The target is a phage head-tail adaptor from Aneurinibacillus, possibly a single domain of it, and the starting design is an antibody Fv. Every statement about binding here rests on computed structures and outcomes, with nothing measured in an experiment.

Target sequence: MAEGTVIQPRYLDVIRDAADAAVAKSLVTINGEQKEFPIYRTLVDGYKIRKYIYIQNDTGHITNAVLLDHTGNQLAIKTHNVQKGTDGFVICFELEIKLEVK

Starting design: VH: EVQLQQSGPGLVKPSQTLSLTCAISGDSVSSSGTEWNWIRQSPSRGLEWLGRTYYNSKWLNDYAVSVKSRITINPDTSKNQFSLQLNSVTPEDTAVYYCARLKKINTKRNTLFGMGVWGQGTMVTVSS VL: QAVVTQPASVSGSPGQSITISCTGTSSDIWAFETVSWYQQHPGKAPKLIIYENTYRPSGISYRFSGSKSGNTASLTISGLQAEDEANYYCSSFLYKTSFGGGTKVTVL

A model of the two together, with the target as the first chain:
Amino acid sequence: MAEGTVIQPRYLDVIRDAADAAVAKSLVTINGEQKEFPIYRTLVDGYKIRKYIYIQNDTGHITNAVLLDHTGNQLAIKTHNVQKGTDGFVICFELEIKLEVK
Amino acid sequence: EVQLQQSGPGLVKPSQTLSLTCAISGDSVSSSGTEWNWIRQSPSRGLEWLGRTYYNSKWLNDYAVSVKSRITINPDTSKNQFSLQLNSVTPEDTAVYYCARLKKINTKRNTLFGMGVWGQGTMVTVSS
Amino acid sequence: QAVVTQPASVSGSPGQSITISCTGTSSDIWAFETVSWYQQHPGKAPKLIIYENTYRPSGISYRFSGSKSGNTASLTISGLQAEDEANYYCSSFLYKTSFGGGTKVTVL
């Protein structure tokens, strides 16, 4: 264990804000086909970031959701097994920022 | 200042269509980050959200399951209004009907929503 | 059936603090993520007093405060006044809105 290294809150604040800003949109796999969805809502509570995706009109089998950065690179992947009808459906990614001293 | 003014008949016969209009001043029905809602209130059911319409690249709707088969909410951009139509009404649809604006409020990190602007209410009675 | 549950009534004396609870049940795990509170006097439209669990709209007295822990949200009215006598509704928001049954506040 490293002694004498103490992570200051400001360092975590910087990382959390960067992680939040990196997320541009999502890809959701519905009936085997990927579709882009905007981020519907963002909620930040300390070092937890929640990104919400709202799927209103699409119907079918939802199997996968991915957060993308502004250049289209994958940031987070979440598996699903949901048969969506005609009602809306929300997907939430909850991310928590942590640092470990080694 | 945003204001919502409701209009429509207060008496509707069973099996007919209830039709109400909500006129908007101080904002646009097509404003980004706003959602236009209908809510009703009766002594037996209290406050009941019926649905909403909003613009996000296209016009979108969400409806409560309880009324989904009978309800239509339409925007009218030329008149800056949105409407409620509820088909095949019964006495159970007797209520005070409200329109309301849900506004997206962006902070530094959060997307917040508030339903802070309501119409004056319209009492609708469904009877013979 | 309502997704959220409130007590039917709460009473208090002028100057006291009262708390109204709002407990959520839902098959949708995010249905009770954020809660709003409304005040409604007889014959009037509901008035938003708290949104997103704790946030007060402009013009709402600091005597009204909201909090949330797990599936329970609370509205606290401090320094209770006669004009606070009204019905109070909590609501949850996801992509759809659900209202609680309302709590009648009586000022003794």

Binder residues are marked HC (heavy chain) or LC (light chain) and numbered sequentially along each chain. Unmarked residues belong to the target.

The Fv sits mainly on the target's strands. Its CDR-H3 loop runs along Tyr40 to Val44 and reaches helix residues Arg16 and Asp17. CDR-L1 faces Arg50 and Tyr52, LC Glu52 pairs with Arg41, and CDR-L3 covers Tyr54, Gly88 and Val90. CDR-H2 and nearby framework residues meet Gln56, Thr86 and Asp87. Each step mutates the parent sequence, meaning the best design so far.

What happens with HC Asn61His and LC Trp30Tyr? Affinity is expected to stay about the same, and the parent sequence remains. HC His61 keeps the hydrogen bond to Gln56, which comes from its backbone and so need not depend on the side chain. The smaller ring of LC Tyr30 gives up Arg50 but still rests on Tyr52 and Cys92.

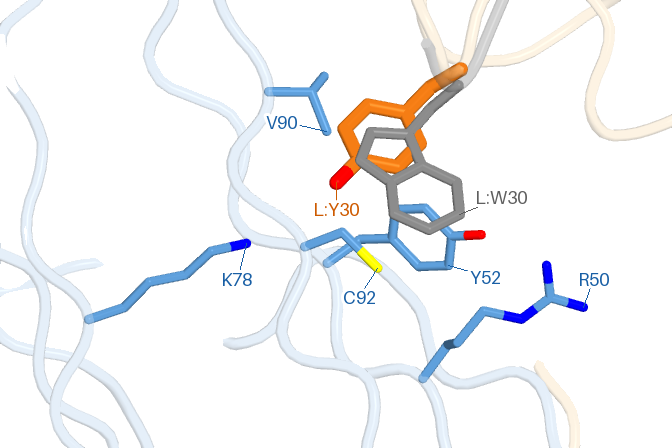
LC Trp30Tyr near target Arg50, Tyr52 and Cys92, with the old side chain gray, the new one orange and target residues blue. These views use one predicted model apiece and draw its polar contacts as dashes; the text counts only contacts that most of the models share.

How do HC Asn110Trp and LC Leu94Asn fare? They are expected to reduce affinity sharply. HC Asn110 lies against Leu43 and hydrogen-bonds to the Val44 backbone, while LC Leu94 covers Val90. The variant cannot be placed reliably, so crowding by tryptophan and the loss of a hydrophobic contact are only possible explanations.

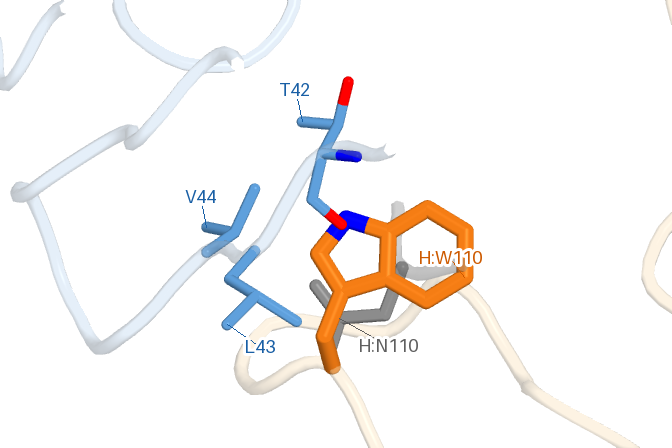
HC Asn110Trp beside target Thr42, Leu43 and Val44.

What comes of HC Thr34Ser with HC Arg109Tyr? This step is expected to enhance affinity and becomes the parent sequence. HC Arg109 forms a salt bridge with Asp17, but also brings a positive charge close to Arg16. Tyrosine hydrogen-bonds to Arg16 and lies against it, Asp17 and Val44. A neutral ring plausibly suits this patch of mixed charge, though the second mutation may contribute: HC position 34 has no lasting contact before or after. Elsewhere, LC Leu94 gains a backbone hydrogen bond to Tyr40.

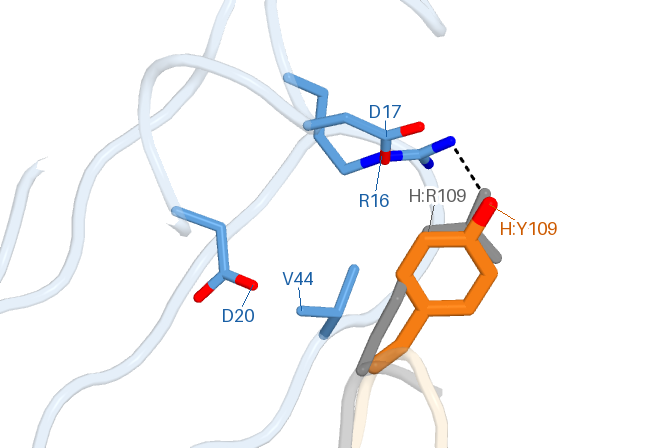
HC Arg109Tyr among target Arg16, Asp17, Asp20 and Val44.

What about LC Ala31Glu and LC Thr34Ser? The pair is expected to enhance affinity, and both mutations are carried forward. Where alanine had no stable contact, LC Glu31 makes a salt bridge and a backbone hydrogen bond with Arg50, despite the like charge of nearby Glu94. LC Ser34 only grazes Arg41, to which threonine was hydrogen-bonded. LC Glu33 loses its own bridge to Arg50, and LC Phe32 settles onto Arg50 and Tyr52, so the benefit may come from the loop's new seating as a whole.

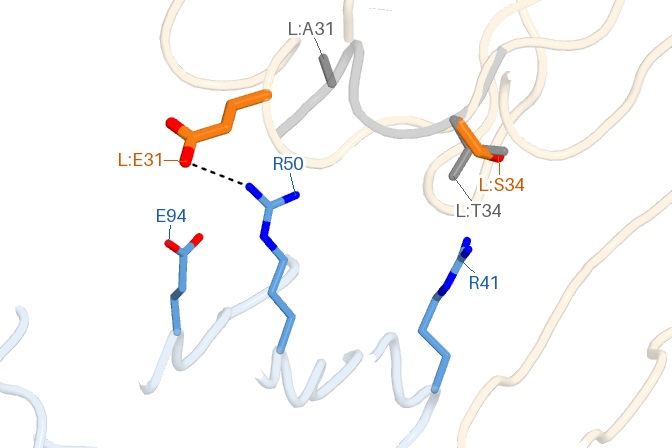
LC Ala31Glu and LC Thr34Ser with target Arg41, Arg50 and Glu94, the old binder overlaid on the new pose.

Where do HC Tyr109Leu and LC Tyr95Asn lead? They are expected to reduce affinity greatly. In the parent sequence, HC Tyr109 now directs its hydrogen bond to Asp17, while LC Tyr95 covers Tyr54, Gly88 and Val90 and bonds to the Gly88 backbone. No dependable pose emerges for the variant. Each tyrosine offers both a broad ring and a hydroxyl, a combination that neither replacement supplies.

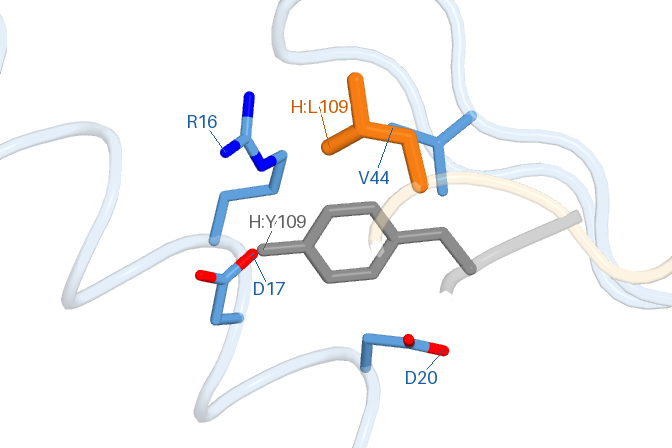
HC Tyr109Leu with target Arg16, Asp17, Asp20 and Val44.

What is the effect of HC Tyr54Asp and HC Phe113Ile? Together they are expected to reduce affinity steeply. HC Tyr54 only brushes the target's Tyr54 and Gln56, and aspartate makes no lasting contact. HC Ile113 still meets Arg41, but HC Thr111 stops packing there and LC Glu31 loses its bonds to Arg50. A flat ring may suit arginine better than a branched side chain does, although the two mutations cannot be separated.

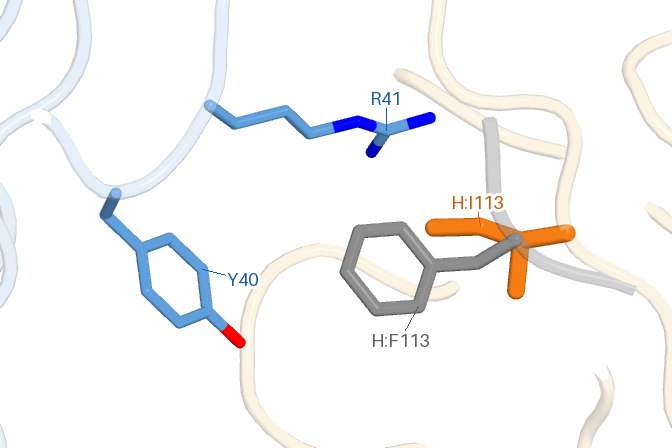
HC Phe113Ile next to target Tyr40 and Arg41.

How does the design respond to HC Phe113Trp and LC Glu31Trp? The step is expected to reduce affinity by a wide margin. HC Trp113 merely skims Arg41 to Leu43, and LC Trp31 gives up glutamate's hold on Arg50. Neighboring CDR-H3 contacts with Asp17, Leu43 and Arg41 also go, suggesting that the extra bulk unsettles the fit.

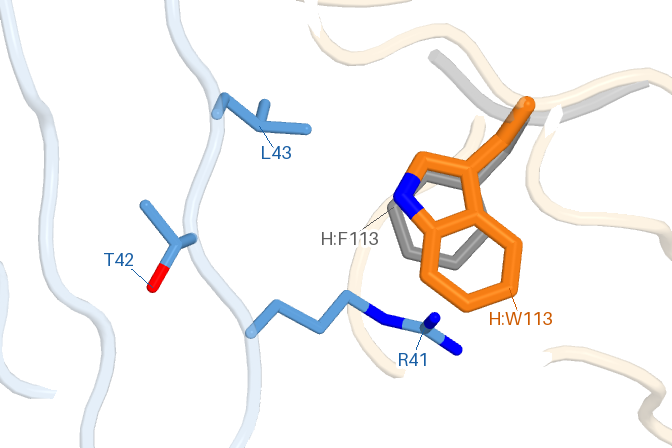
HC Phe113Trp with target Arg41, Thr42 and Leu43, the old binder overlaid on the new pose.

What follows from HC Glu35Ser and HC Gly114Met? These mutations are expected to enhance affinity, giving a new parent sequence. Neither position has a steady target contact before or after, as the initial bond from HC Glu35 to Tyr40 has already gone. Tyr40 regains packing from HC Phe113 and a backbone hydrogen bond from LC Leu94, while LC Lys96 loses its salt bridge to Asp87. The effect is presumably indirect, perhaps through the way the loops are supported.

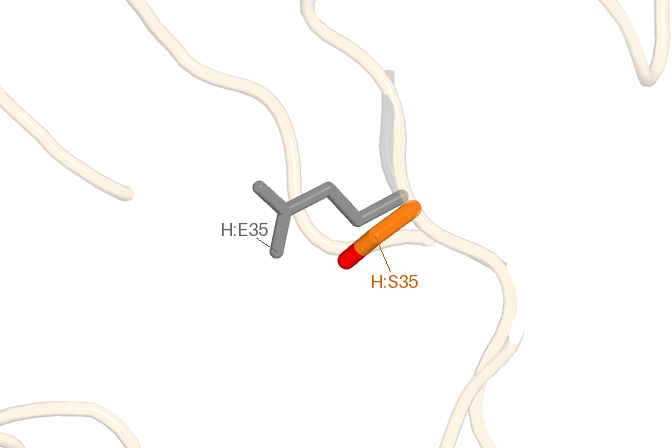
HC Glu35Ser, with no target residue near enough to be drawn.

What do LC Phe93Tyr and LC Leu94Tyr do? They are expected to reduce affinity markedly. LC Tyr93 turns a faint contact with Tyr40 into a hydrogen bond. LC Tyr94 still lies on Tyr52 and Val90 but loses the backbone bond to Tyr40, and HC Tyr109 no longer packs against Arg16. A ring may fit LC position 94 less well than leucine, and new polar contacts elsewhere apparently do not compensate.

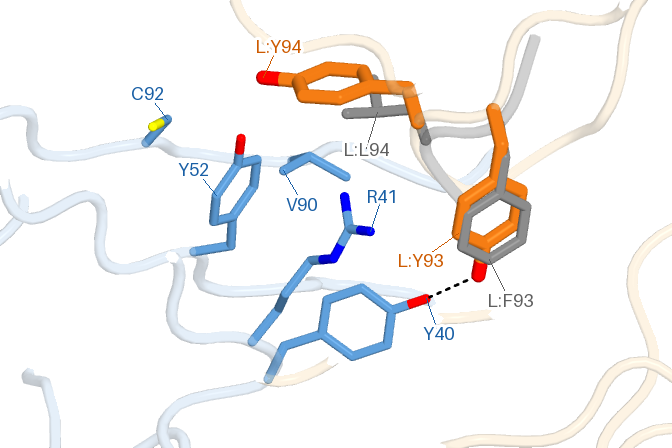
LC Leu94Tyr and LC Phe93Tyr near target Tyr40, Arg41, Tyr52 and Val90.

How do HC Phe113Glu and LC Tyr95Trp turn out? This pair is expected to reduce affinity severely. Glutamate might seem a natural partner for Arg41, yet it hardly reaches it and abandons the packing on Tyr40. LC Trp95 spreads onto Asp87 but lacks the hydrogen bond to the Gly88 backbone. HC Thr111 also loses contacts with Arg41 and Thr42. Shape and bond geometry seem to matter more here than opposite charge or added surface.

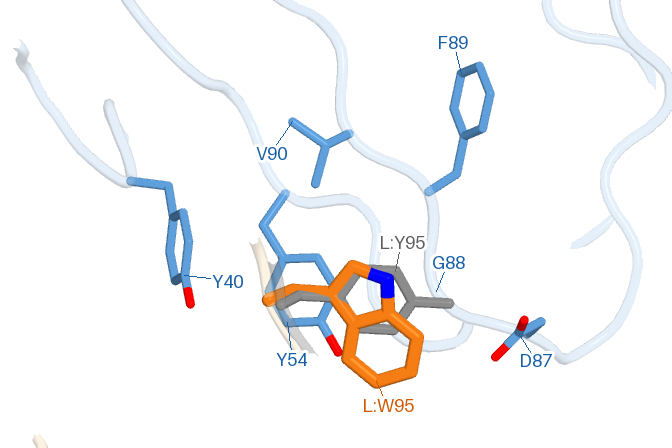
LC Tyr95Trp with target Tyr54, Asp87, Gly88 and Val90.

What changes with HC Asn110Ala and LC Glu31Arg? The step is expected to reduce affinity. Alanine cannot make asparagine's side-chain bond to the Val44 backbone and only grazes Thr42 and Leu43. LC Arg31 finds no stable partner, possibly because Arg50 repels it. A new salt bridge from HC Lys108 to Asp17 does not appear to make up the difference.

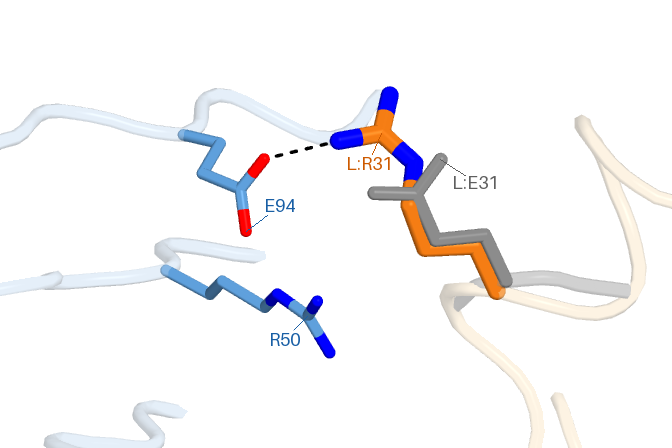
LC Glu31Arg near target Arg50 and Glu94.

What results from HC Tyr109Lys and LC Tyr95Gln? They are expected to reduce affinity substantially. Lysine pairs with Asp17 but puts a positive charge back beside Arg16, keeping only the packing on Val44. Glutamine preserves the bond to the Gly88 backbone and adds one to Tyr54, though it no longer lies against Gly88. Polar bonds alone seem a poor substitute for these rings.

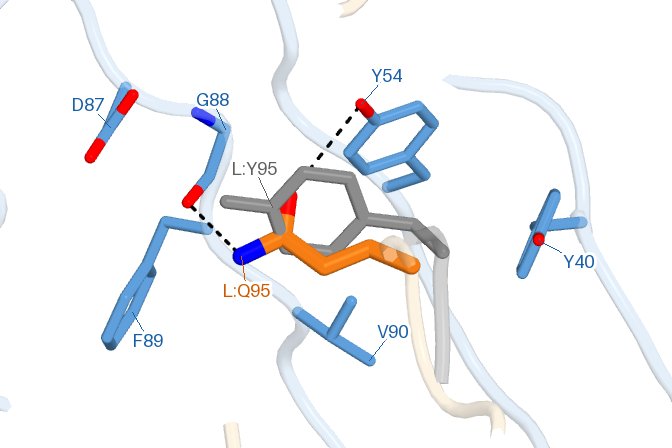
LC Tyr95Gln with target Tyr54, Gly88 and Val90.

And LC Phe32Tyr with LC Leu94Phe? These are expected to reduce affinity strongly. LC Tyr32 retains the contacts with Arg50, Tyr52 and Cys92, and LC Phe94 those with Tyr40, Tyr52 and Val90. The contacts do not explain the result, although this is again an unfavorable step with a ring at LC position 94.

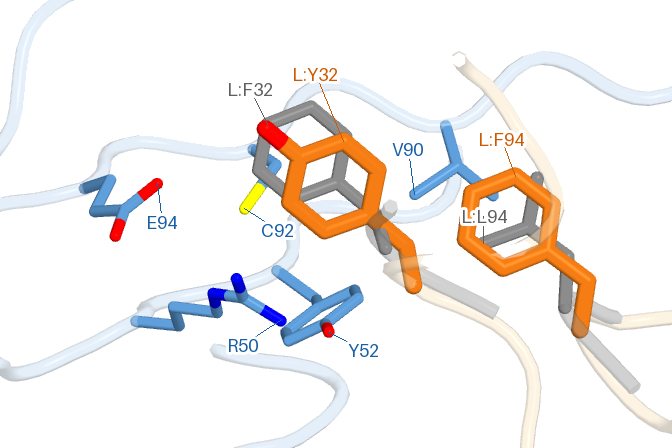
LC Phe32Tyr and LC Leu94Phe beside target Arg50, Tyr52, Val90 and Cys92.

What do HC Tyr54Phe and LC Phe93Thr bring? Affinity is expected to change little, so the parent sequence stays. HC Phe54 rests more firmly on Gln56, while LC Thr93 loses phenylalanine's faint touch on Tyr40 and Arg41. LC Phe32 picks up contacts with those residues, and HC Asp62 loses its bonds to the target's Tyr54 and Gln56. The gains and losses may roughly cancel.

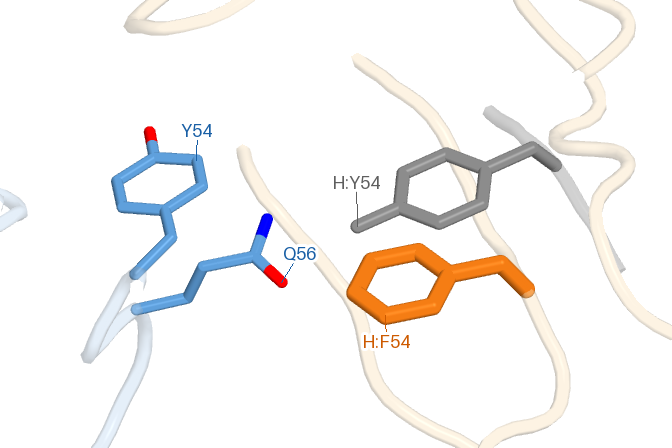
HC Tyr54Phe near target Tyr54 and Gln56.

What happens with HC Tyr109Ile and LC Glu52Gly? The combination is expected to reduce affinity heavily. It removes both the ring lying on Arg16, Asp17 and Val44 and the acid that pairs with Arg41. The variant has no trustworthy pose, and either loss could be responsible.

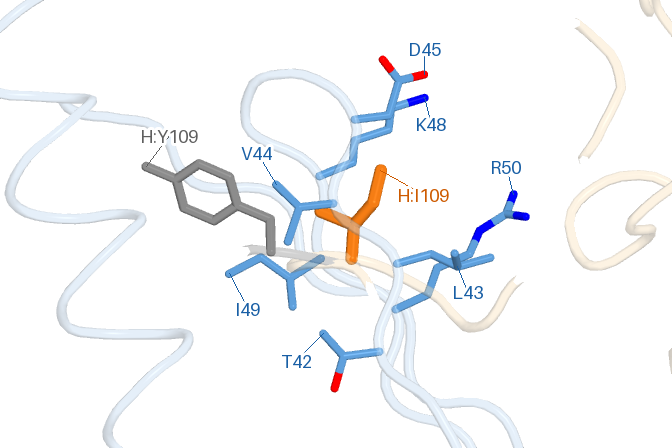
HC Tyr109Ile near target Leu43, Val44 and Asp45, the variant overlaid on the earlier design's pose.

How do HC Tyr109Arg and LC Ser34Asn compare with the parent sequence? They are expected to reduce affinity. Arginine restores the salt bridge with Asp17, along with the like charge beside Arg16. LC Asn34 only brushes Arg41 and Leu43, and LC Glu31 loses its bridge to Arg50. The result fits a preference for tyrosine at HC position 109 without isolating it.

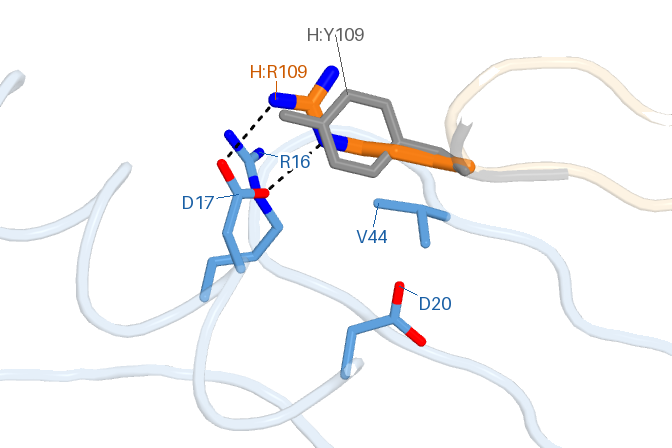
HC Tyr109Arg among target Arg16, Asp17, Asp20 and Val44.

What comes of HC Tyr54Phe paired with HC Asn110Ser? This step is expected to reduce affinity. HC Phe54 just grazes Gln56, and serine keeps asparagine's contacts with Leu43 and the Val44 backbone, but HC Tyr109 stops packing on Arg16. Since HC Tyr54Phe was tolerated in another pairing, serine is the likelier cause, perhaps by shifting its neighbor.

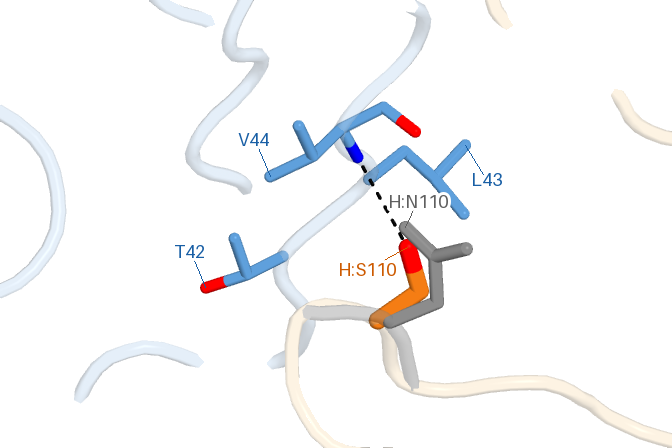
HC Asn110Ser beside target Thr42, Leu43 and Val44.

The best design overall carries HC Thr34Ser, HC Glu35Ser, HC Arg109Tyr, HC Gly114Met, LC Ala31Glu and LC Thr34Ser. It is expected to enhance affinity greatly over the start, and its interface is predicted with moderate confidence.

Final design: VH: EVQLQQSGPGLVKPSQTLSLTCAISGDSVSSSGSSWNWIRQSPSRGLEWLGRTYYNSKWLNDYAVSVKSRITINPDTSKNQFSLQLNSVTPEDTAVYYCARLKKINTKYNTLFMMGVWGQGTMVTVSS VL: QAVVTQPASVSGSPGQSITISCTGTSSDIWEFESVSWYQQHPGKAPKLIIYENTYRPSGISYRFSGSKSGNTASLTISGLQAEDEANYYCSSFLYKTSFGGGTKVTVL

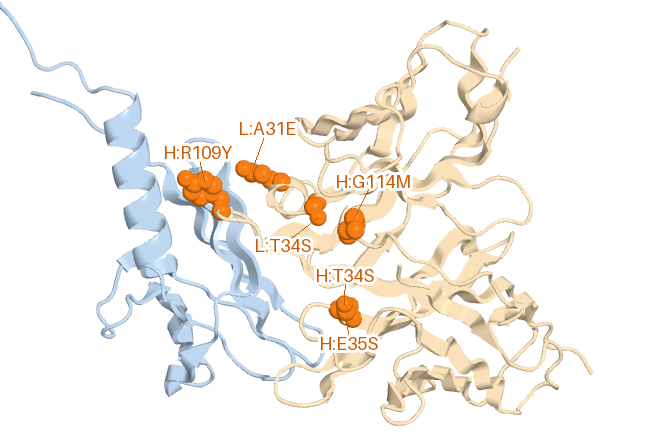
The whole final complex, with the target pale blue, the binder pale orange and side chains that differ from the start as orange spheres.

Because the mutations come in pairs, each preference at a single position is an inference. Along CDR-H3, the predictions favor HC Tyr109 across Arg16, Asp17 and Val44, HC Asn110 and HC Thr111 bonding to the target's backbone, and HC Phe113 against Tyr40 and Arg41. They favor acids facing the strand arginines, LC Glu31 for Arg50 and LC Glu52 for Arg41. The surface around Tyr52, Tyr54 and Val90 is best served by LC Phe32, the aliphatic LC Leu94 and LC Tyr95, with its bond to the Gly88 backbone. Away from direct contact, HC Ser35 with HC Met114 is also favored.

The predictions argue against positive charge beside Arg16 or Arg50, against giving up the rings at HC 109, HC 113 or LC 95, and against extra bulk at HC 110, HC 113 or the CDR-L3 positions 94 and 95.